User: The target is a type II toxin-antitoxin system VapC family toxin from Cyanophyceae, possibly just one domain of it.

Target sequence: MSNLRQDSSRDFAFSIVSFHEQIIGAHTFIIRSQNTQNLVKGYTLLQQIINSFSEAIILDFDDNVVDIFEQLKNQKISVSTMDLRIAAIALYQNLILLTCNNQDFSKVPNLKIEDWTT

Starting minibinder: SSKERAREFMSRMRNSFLRVLKEVLEEAEEEDDSDDDSDDDEEELELLIAILIWMLSAMLNAIYIAADQ

Structure prediction before any mutation:
């Protein structure tokens, strides 16, 4: 069930998949750091991710979402697996996906997309 | 509108990450005429910058708003 309403101050969300991508980035930054200054920056990124996402509505990836993701995967759409998971969340909850990557996401059938620039 | 509120929230999140990016870029500028002109240091900083840019891009590509009913 969507927690979003148009008439509320919390009318946009991120997903657990987006959080996961940010964690991957911070982890990679940490393991690639070869000096103490960069190691500290990496853990700063990790803390910033926690702080930012704790203030946001975060949509879950549950059994209903995974069913849609598998249906999309079986259609062999030429987008990344992570993007298919992001799309599946929007489809399950009938939400609009705001993205700068209209080229990839437009390949997903029935997905409602808005570009940040419009 | 939902897009405007999403942009405002995203701007605050992006600014937190941009502080780290600025620090990495300042470190890259400090790699001028040192007594150790190592390609390994430049490669590390380039990789870290690329990771940060990727994280910022990924964040901007996955925001959800309510559809009109």

Model: Every structure and outcome here reflects a computed view of the interface, not a laboratory measurement.

User: Compare the L48F+L52K variant with the starting sequence: which binds the target more tightly?

Model: The starting sequence is predicted to, by far, and remains the parent sequence. Both leucines, in the binder's second helix, rest on target F29, with L48 also reaching target N38 and L52 target L45. The variant has no reliable modelled placement. Putting a charge and a bulky ring into this largely hydrophobic patch may be responsible.

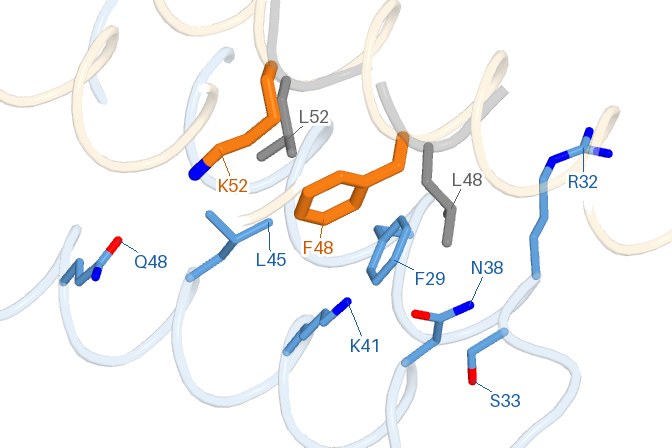
L48F+L52K near target F29, N38 and L45, with old side chains gray, new ones orange and target residues blue. Each close-up shows one of several predicted models, with close polar atoms joined by dashes; the discussion ignores those that don't recur across predictions.

User: Would you expect R7V+L48P to destabilise the complex?

Model: Yes, it is likely destabilised. In the binder's first helix, V7 still touches target W116 but lacks arginine's hydrogen bond to its backbone. P48 keeps target F29 and loses N38, while binder E44 loses its hydrogen bond to target Q34. Proline may distort the second helix, and β-branched valine is also a poor helix former.

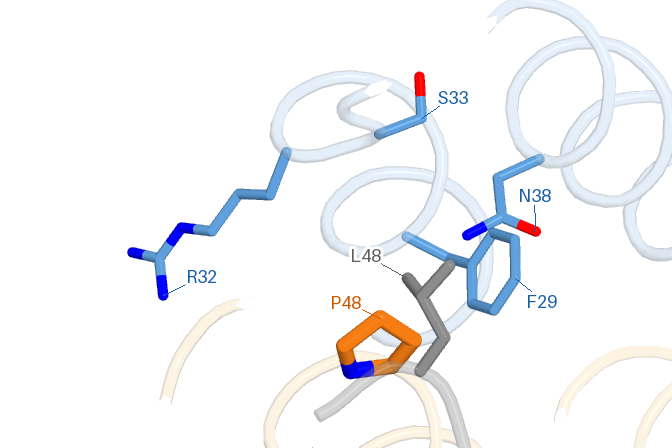
L48P beside target F29, R32 and N38.

User: Is A58F+Y64R+D68M neutral as far as binding goes?

Model: No, it is predicted to be detrimental. Y64, on the binder's short strand, pairs with the backbone of target A13 and nestles among target F14, I86, I89, L95 and L97. R64 instead pairs with target I96 and forms a salt bridge with E114, suggesting that the strand slips rather than burying a charge. Binder F58 gains packing against target E21, and M68 gives up a hydrogen bond to target Q6.

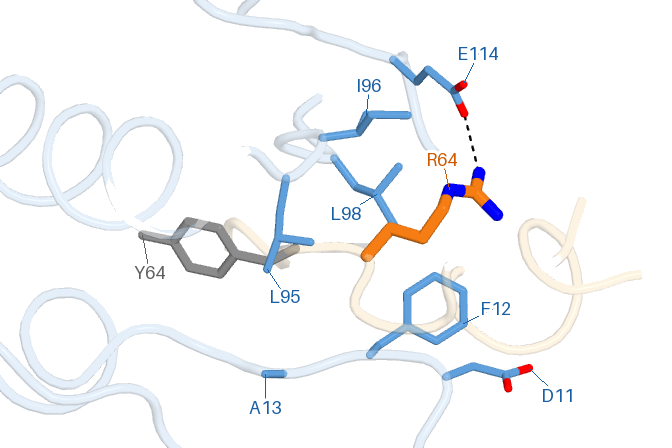
Y64R with target A13, I96, L98 and E114.

User: Which holds the target more tightly, R7T+M13L+M55K+I63M or the parent sequence?

Model: The parent sequence, according to the predictions. The binder's strand appears to slip: M63 enters the pocket Y64 occupied, and A62 takes over the backbone pairing with target L98. In the binder's helices, T7 loses the hydrogen bond to target W116, L13 loses target F14, and K55 loses target A26 while reaching E21. No single mutation can be blamed.

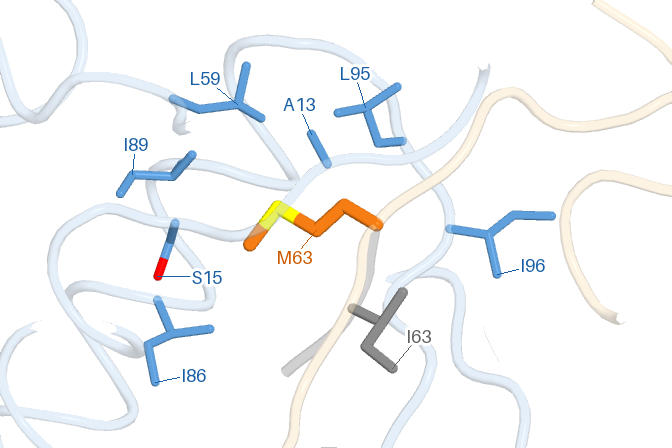
I63M among target A13, I86, I89 and L95.

User: Would A58H+A62G destabilise the complex?

Model: No, it is likely stabilised, and this becomes the parent sequence. Binder A58, late in the second helix, only grazes target E21, whereas H58 lies against it and forms a hydrogen bond, a good match for a carboxylate. In the following loop, G62 trades contact with target I86 for a backbone hydrogen bond to S18, perhaps helped by glycine's flexibility. Either mutation could supply the gain.

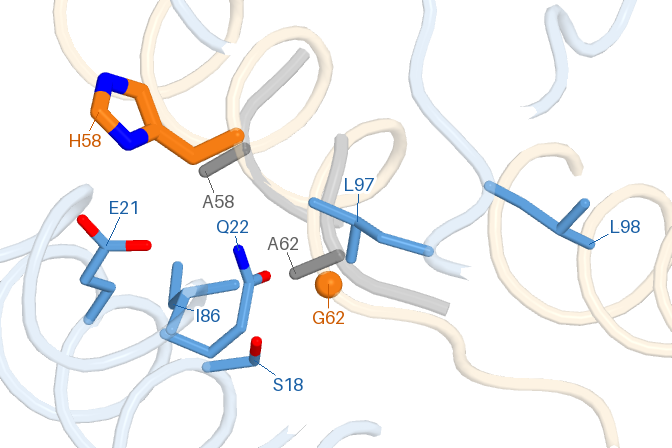
A58H+A62G near target S18, E21 and I86.

User: Is S2V+E27D+L48I+I65V a neutral change?

Model: No, binding is expected to suffer. Binder V2 cannot make serine's hydrogen bond to target D11. The shorter D27, in the first helix, keeps its salt bridge with target K41 but loses hydrogen bonds to N35 and N38. Binder I48 retains target F29 without R32 or N38, while V65 preserves the strand contacts. The cost may be several small losses adding up.

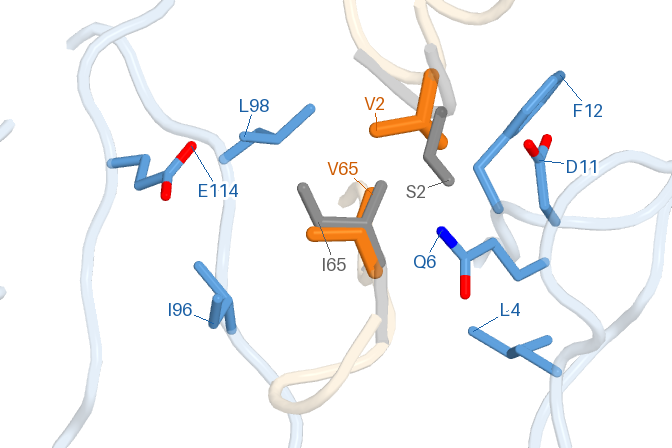
S2V and I65V with target D11, F12, I96 and L98.

User: Compare S2E+R7I with the parent sequence: which binds more tightly?

Model: The prediction favors the parent sequence. Near the binder's N-terminus, E2 replaces a hydrogen bond to target D11 with a nearby like charge, which plausibly repels. Binder I7 still touches target W116, without the hydrogen bond, and again puts a β-branched residue in the helix.

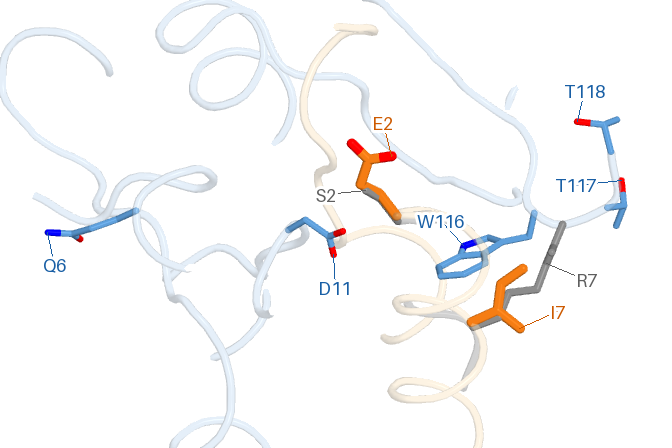
S2E+R7I beside target D11 and W116.

User: Would you expect L60P+Q69L to destabilise the complex?

Model: No, stability likely stays about the same, and the parent sequence is kept. Binder P60 still touches target C100 and swaps a backbone hydrogen bond to W116 for packing against it, though binder H58 loses target E21. Proline may be tolerable here because the helix is ending. Binder position 69, in the tail, has no lasting target contact with either residue.

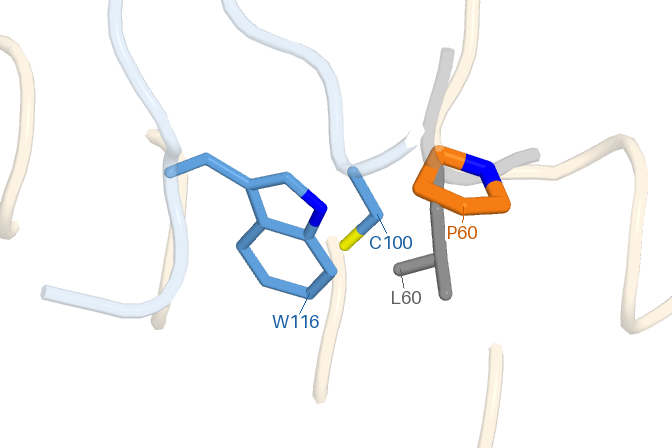
L60P next to target C100 and W116.

User: Is E27V+I51L+D68S+Q69E neutral for binding?

Model: No, it is predicted to be strongly detrimental. Binder V27 forfeits the salt bridge with target K41 and the hydrogen bonds to N35 and N38, a plausible cost. Binder L51, in the second helix, meets target G25, T28 and F29 just as isoleucine does, although a subtler misfit is possible. The binder's tail positions, 68 and 69, have little contact before or after.

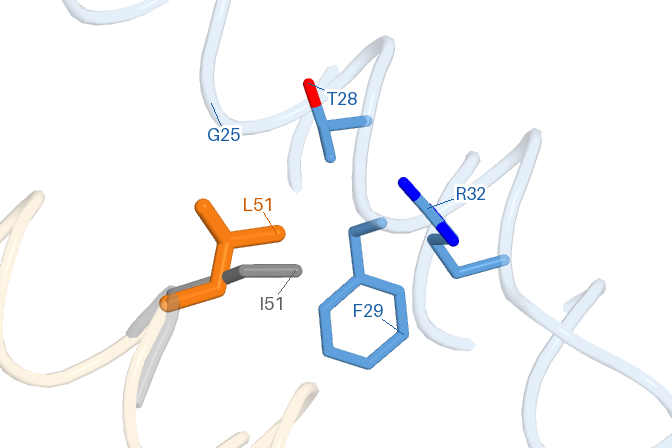
I51L against target G25, T28 and F29.

User: Which binds more tightly, R7T+I51H+W54H or the parent sequence?

Model: The parent sequence, by a wide predicted margin. Binder H51 keeps only target T28, losing G25 and F29, and H54 merely brushes target E21, where tryptophan lay against it. Polar histidines probably cover this face of the target helix poorly. Binder T7 also drops the hydrogen bond to target W116.

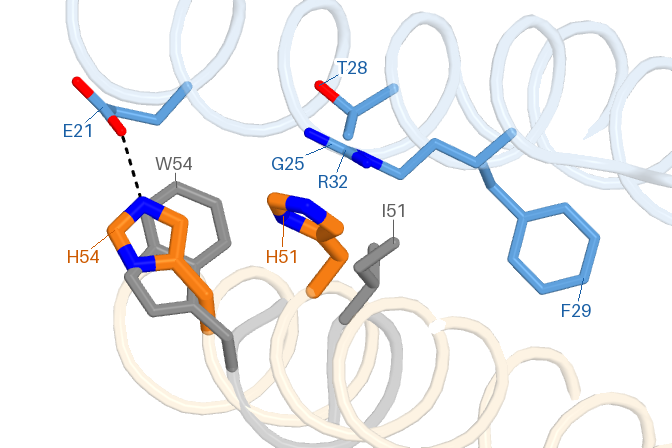
I51H+W54H facing target E21, G25, T28 and F29.

User: Would F9W+L60F+D68R destabilise the complex?

Model: No, predicted stability is about unchanged, so the parent sequence stays. In the binder's first helix, W9 keeps target F12 and F14, exchanges E55 and A56 for S52 and F53, and hydrogen-bonds to the S52 backbone. This aromatic patch seems to have room for a larger ring. Binder F60 moves its packing from target C100 to W116, and R68 remains peripheral.

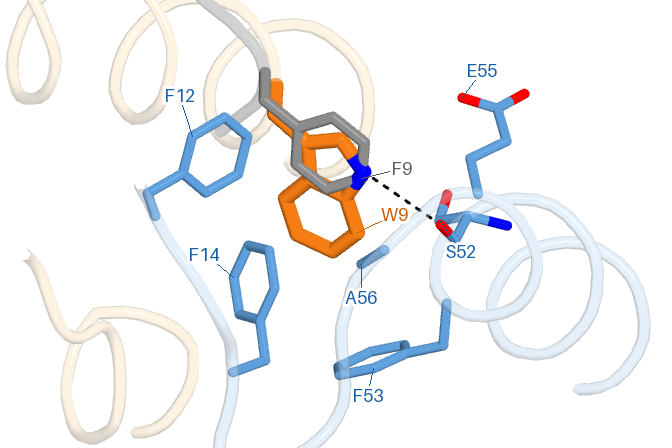
F9W among target F12, F14, S52 and F53.

User: Is F9Y+L47V+I65L a neutral change?

Model: No, it is predicted to be beneficial and becomes the parent sequence. Binder Y9 keeps phenylalanine's contacts with target F12, F14, E55 and A56 and adds a hydrogen bond to the S52 backbone. Binder V47 still meets target R32, and L65 holds its strand pairing with target I96 while packing less widely. Tyrosine's added bond is an appealing explanation, but the trial does not isolate it.

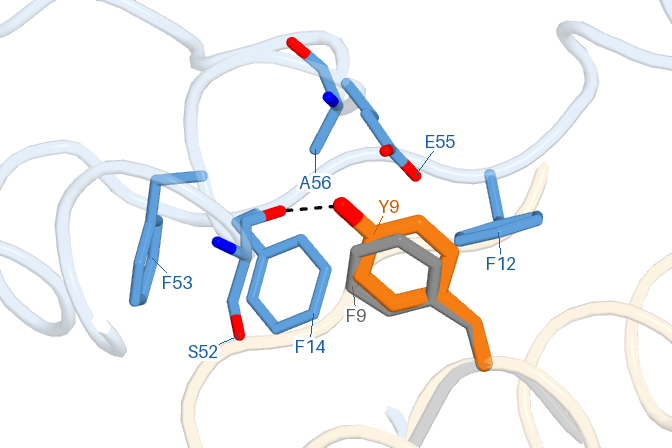
F9Y with target F12, F14, S52 and A56.

User: Compare A6G+D40E+I51F+A66G with the parent sequence: which binds more tightly?

Model: The parent sequence is predicted to bind far more tightly, and the variant sits differently on the target. Binder G6 largely loses alanine's fit against target F12 and W116. Binder F51 leaves target T28 and F29 for A26 and L45, suggesting that the ring does not fit isoleucine's site. Binder G66 lets go of target Q6, while position 40 has little contact either way.

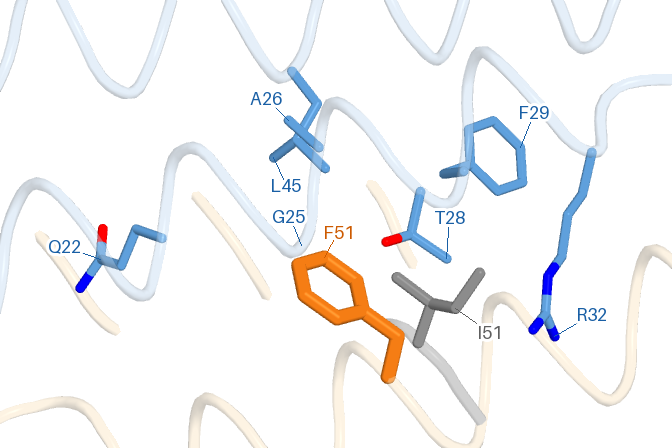
I51F near target G25, A26, F29 and L45.

User: Would you expect E23W+N61S+I63M+Y64F to destabilise the complex?

Model: No, it is likely about as stable, and the parent sequence is retained. Binder F64 fills the same pocket without tyrosine's hydrogen bond to target I86, so the ring appears to matter more than the hydroxyl. Binder M63 keeps isoleucine's contacts this time, so methionine does not itself force a slip. Binder W23 still touches target K41, and S61 keeps the hydrogen bond to target T99 but loses C100 and F105.

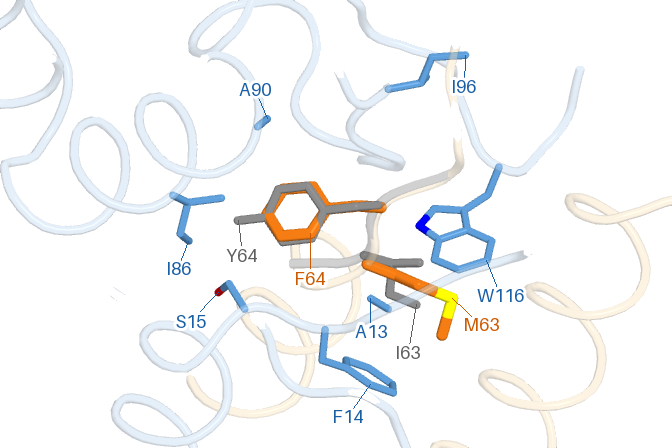
I63M+Y64F with target A13, F14, I86 and W116.

User: Is A6I+S16L neutral as far as binding goes?

Model: No, a large loss is predicted. Binder I6 touches target F12 and L98 but no longer W116, and nearby binder K3 loses its hydrogen bonds to the backbone of target D115 and T118. The extra bulk may push the helix away. Binder L16 stays against target Q48 but loses a hydrogen bond there.

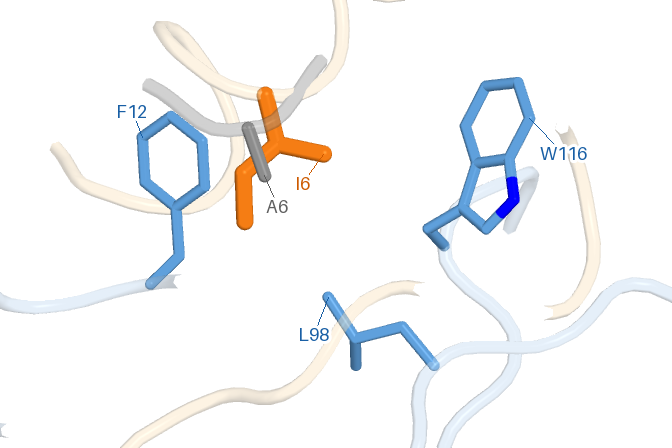
A6I beside target F12, L98 and W116.

User: Which binds more tightly, A6E+Y9L+E23T+Q69E or the parent sequence?

Model: The predictions strongly favor the parent sequence. Binder E6 leaves target F12 and W116, and L9 keeps only target F12, losing tyrosine's wider packing and hydrogen bond. An added charge and a missing ring probably both suit this aromatic surface badly. Binder T23 still meets target K41, and E69 stays marginal.

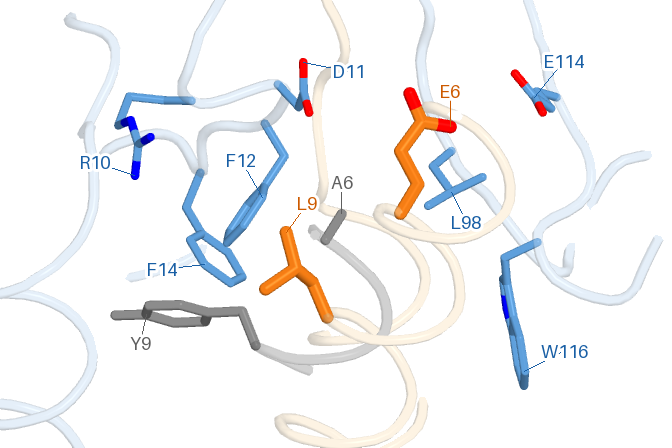
A6E+Y9L near target D11, F12, F14 and W116.

User: Would S2R+R7Y+M10Q+L45Y destabilise the complex?

Model: No, it is likely stabilised and becomes the parent sequence. Binder R2 stays against target D11 and adds a salt bridge with E114, complementing this acidic area. Binder Y7 lays a ring against target W116 without arginine's hydrogen bond, so that bond appears dispensable. Binder Q10 keeps target F14 but loses W116, and binder Y45 only skims target N35 and N38. The credit cannot be divided among them.

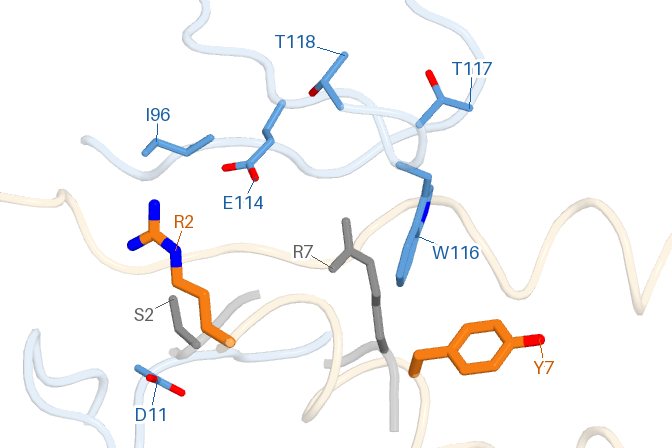
S2R+R7Y with target D11, E114 and W116.

User: Is M13Q+E44S+L48Y a neutral change?

Model: No, it is expected to be very detrimental. Binder Q13 hydrogen-bonds to target S52 but gives up methionine's packing on target Q48, I49 and F53. Binder S44 loses hydrogen bonds to target Q34 and N38. Binder Y48 gains hydrogen bonds to the backbone of target R32, S33 and Q34, but these apparently cannot compensate.

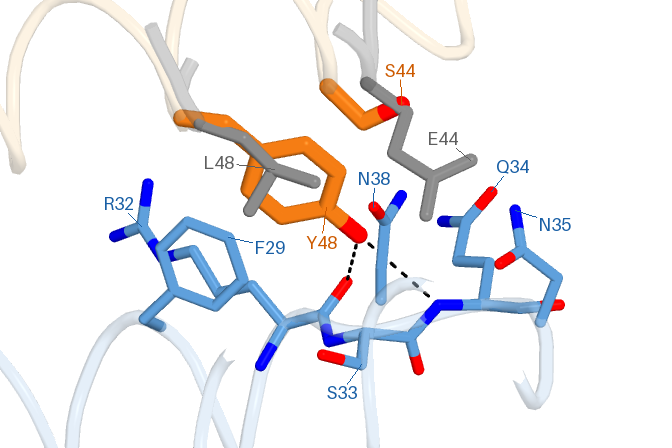
E44S+L48Y near target R32, S33, Q34 and N38.

User: Which design is best overall?

Model: The one combining A58H+A62G, F9Y+L47V+I65L and S2R+R7Y+M10Q+L45Y. It is predicted to bind far better than the starting sequence, with a confidently modelled interface.

Final sequence: SRKERAYEYQSRMRNSFLRVLKEVLEEAEEEDDSDDDSDDDEEEYEVLIAILIWMLSHMLNGIYLAADQ

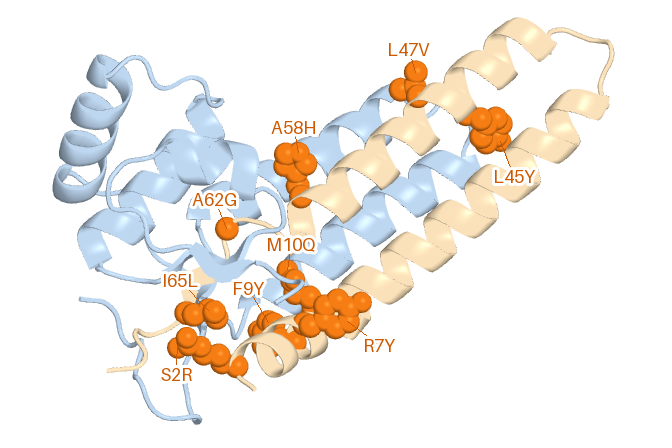
The whole final complex, with the target pale blue, the binder pale orange and side chains that differ from the start as orange spheres.

User: What does this target want from a binder?

Model: The predictions favor two helices and a short strand covering its hydrophobic surfaces, with polar contacts at the edges. Since every trial combines mutations, preferences at single positions are inferences.

On the binder's first helix, they favor a small alanine at 6 against target F12, an aromatic at 9, especially tyrosine, and methionine at 13 against target I49 and F53. Arginine at 2 suits target D11 and E114, tyrosine at 7 suits target W116, and glutamate at 27 suits target K41.

On the second helix, they favor keeping binder L48, I51 and L52 around target F29, with M55 alongside and E44 bonded to target Q34. Binder H58 offers target E21 a hydrogen bond, and glycine fits the loop at 62. The strand does best with hydrophobic residues at 63 and 65 and tyrosine or phenylalanine at 64, in the pocket around target I86.

The predictions discourage charges at binder positions 6, 52 and 64, an acid at 2, β-branched residues at 7 and proline in mid-helix. Every variant replacing binder A6 or I51 is predicted to bind far more weakly, so those are the positions to leave alone first.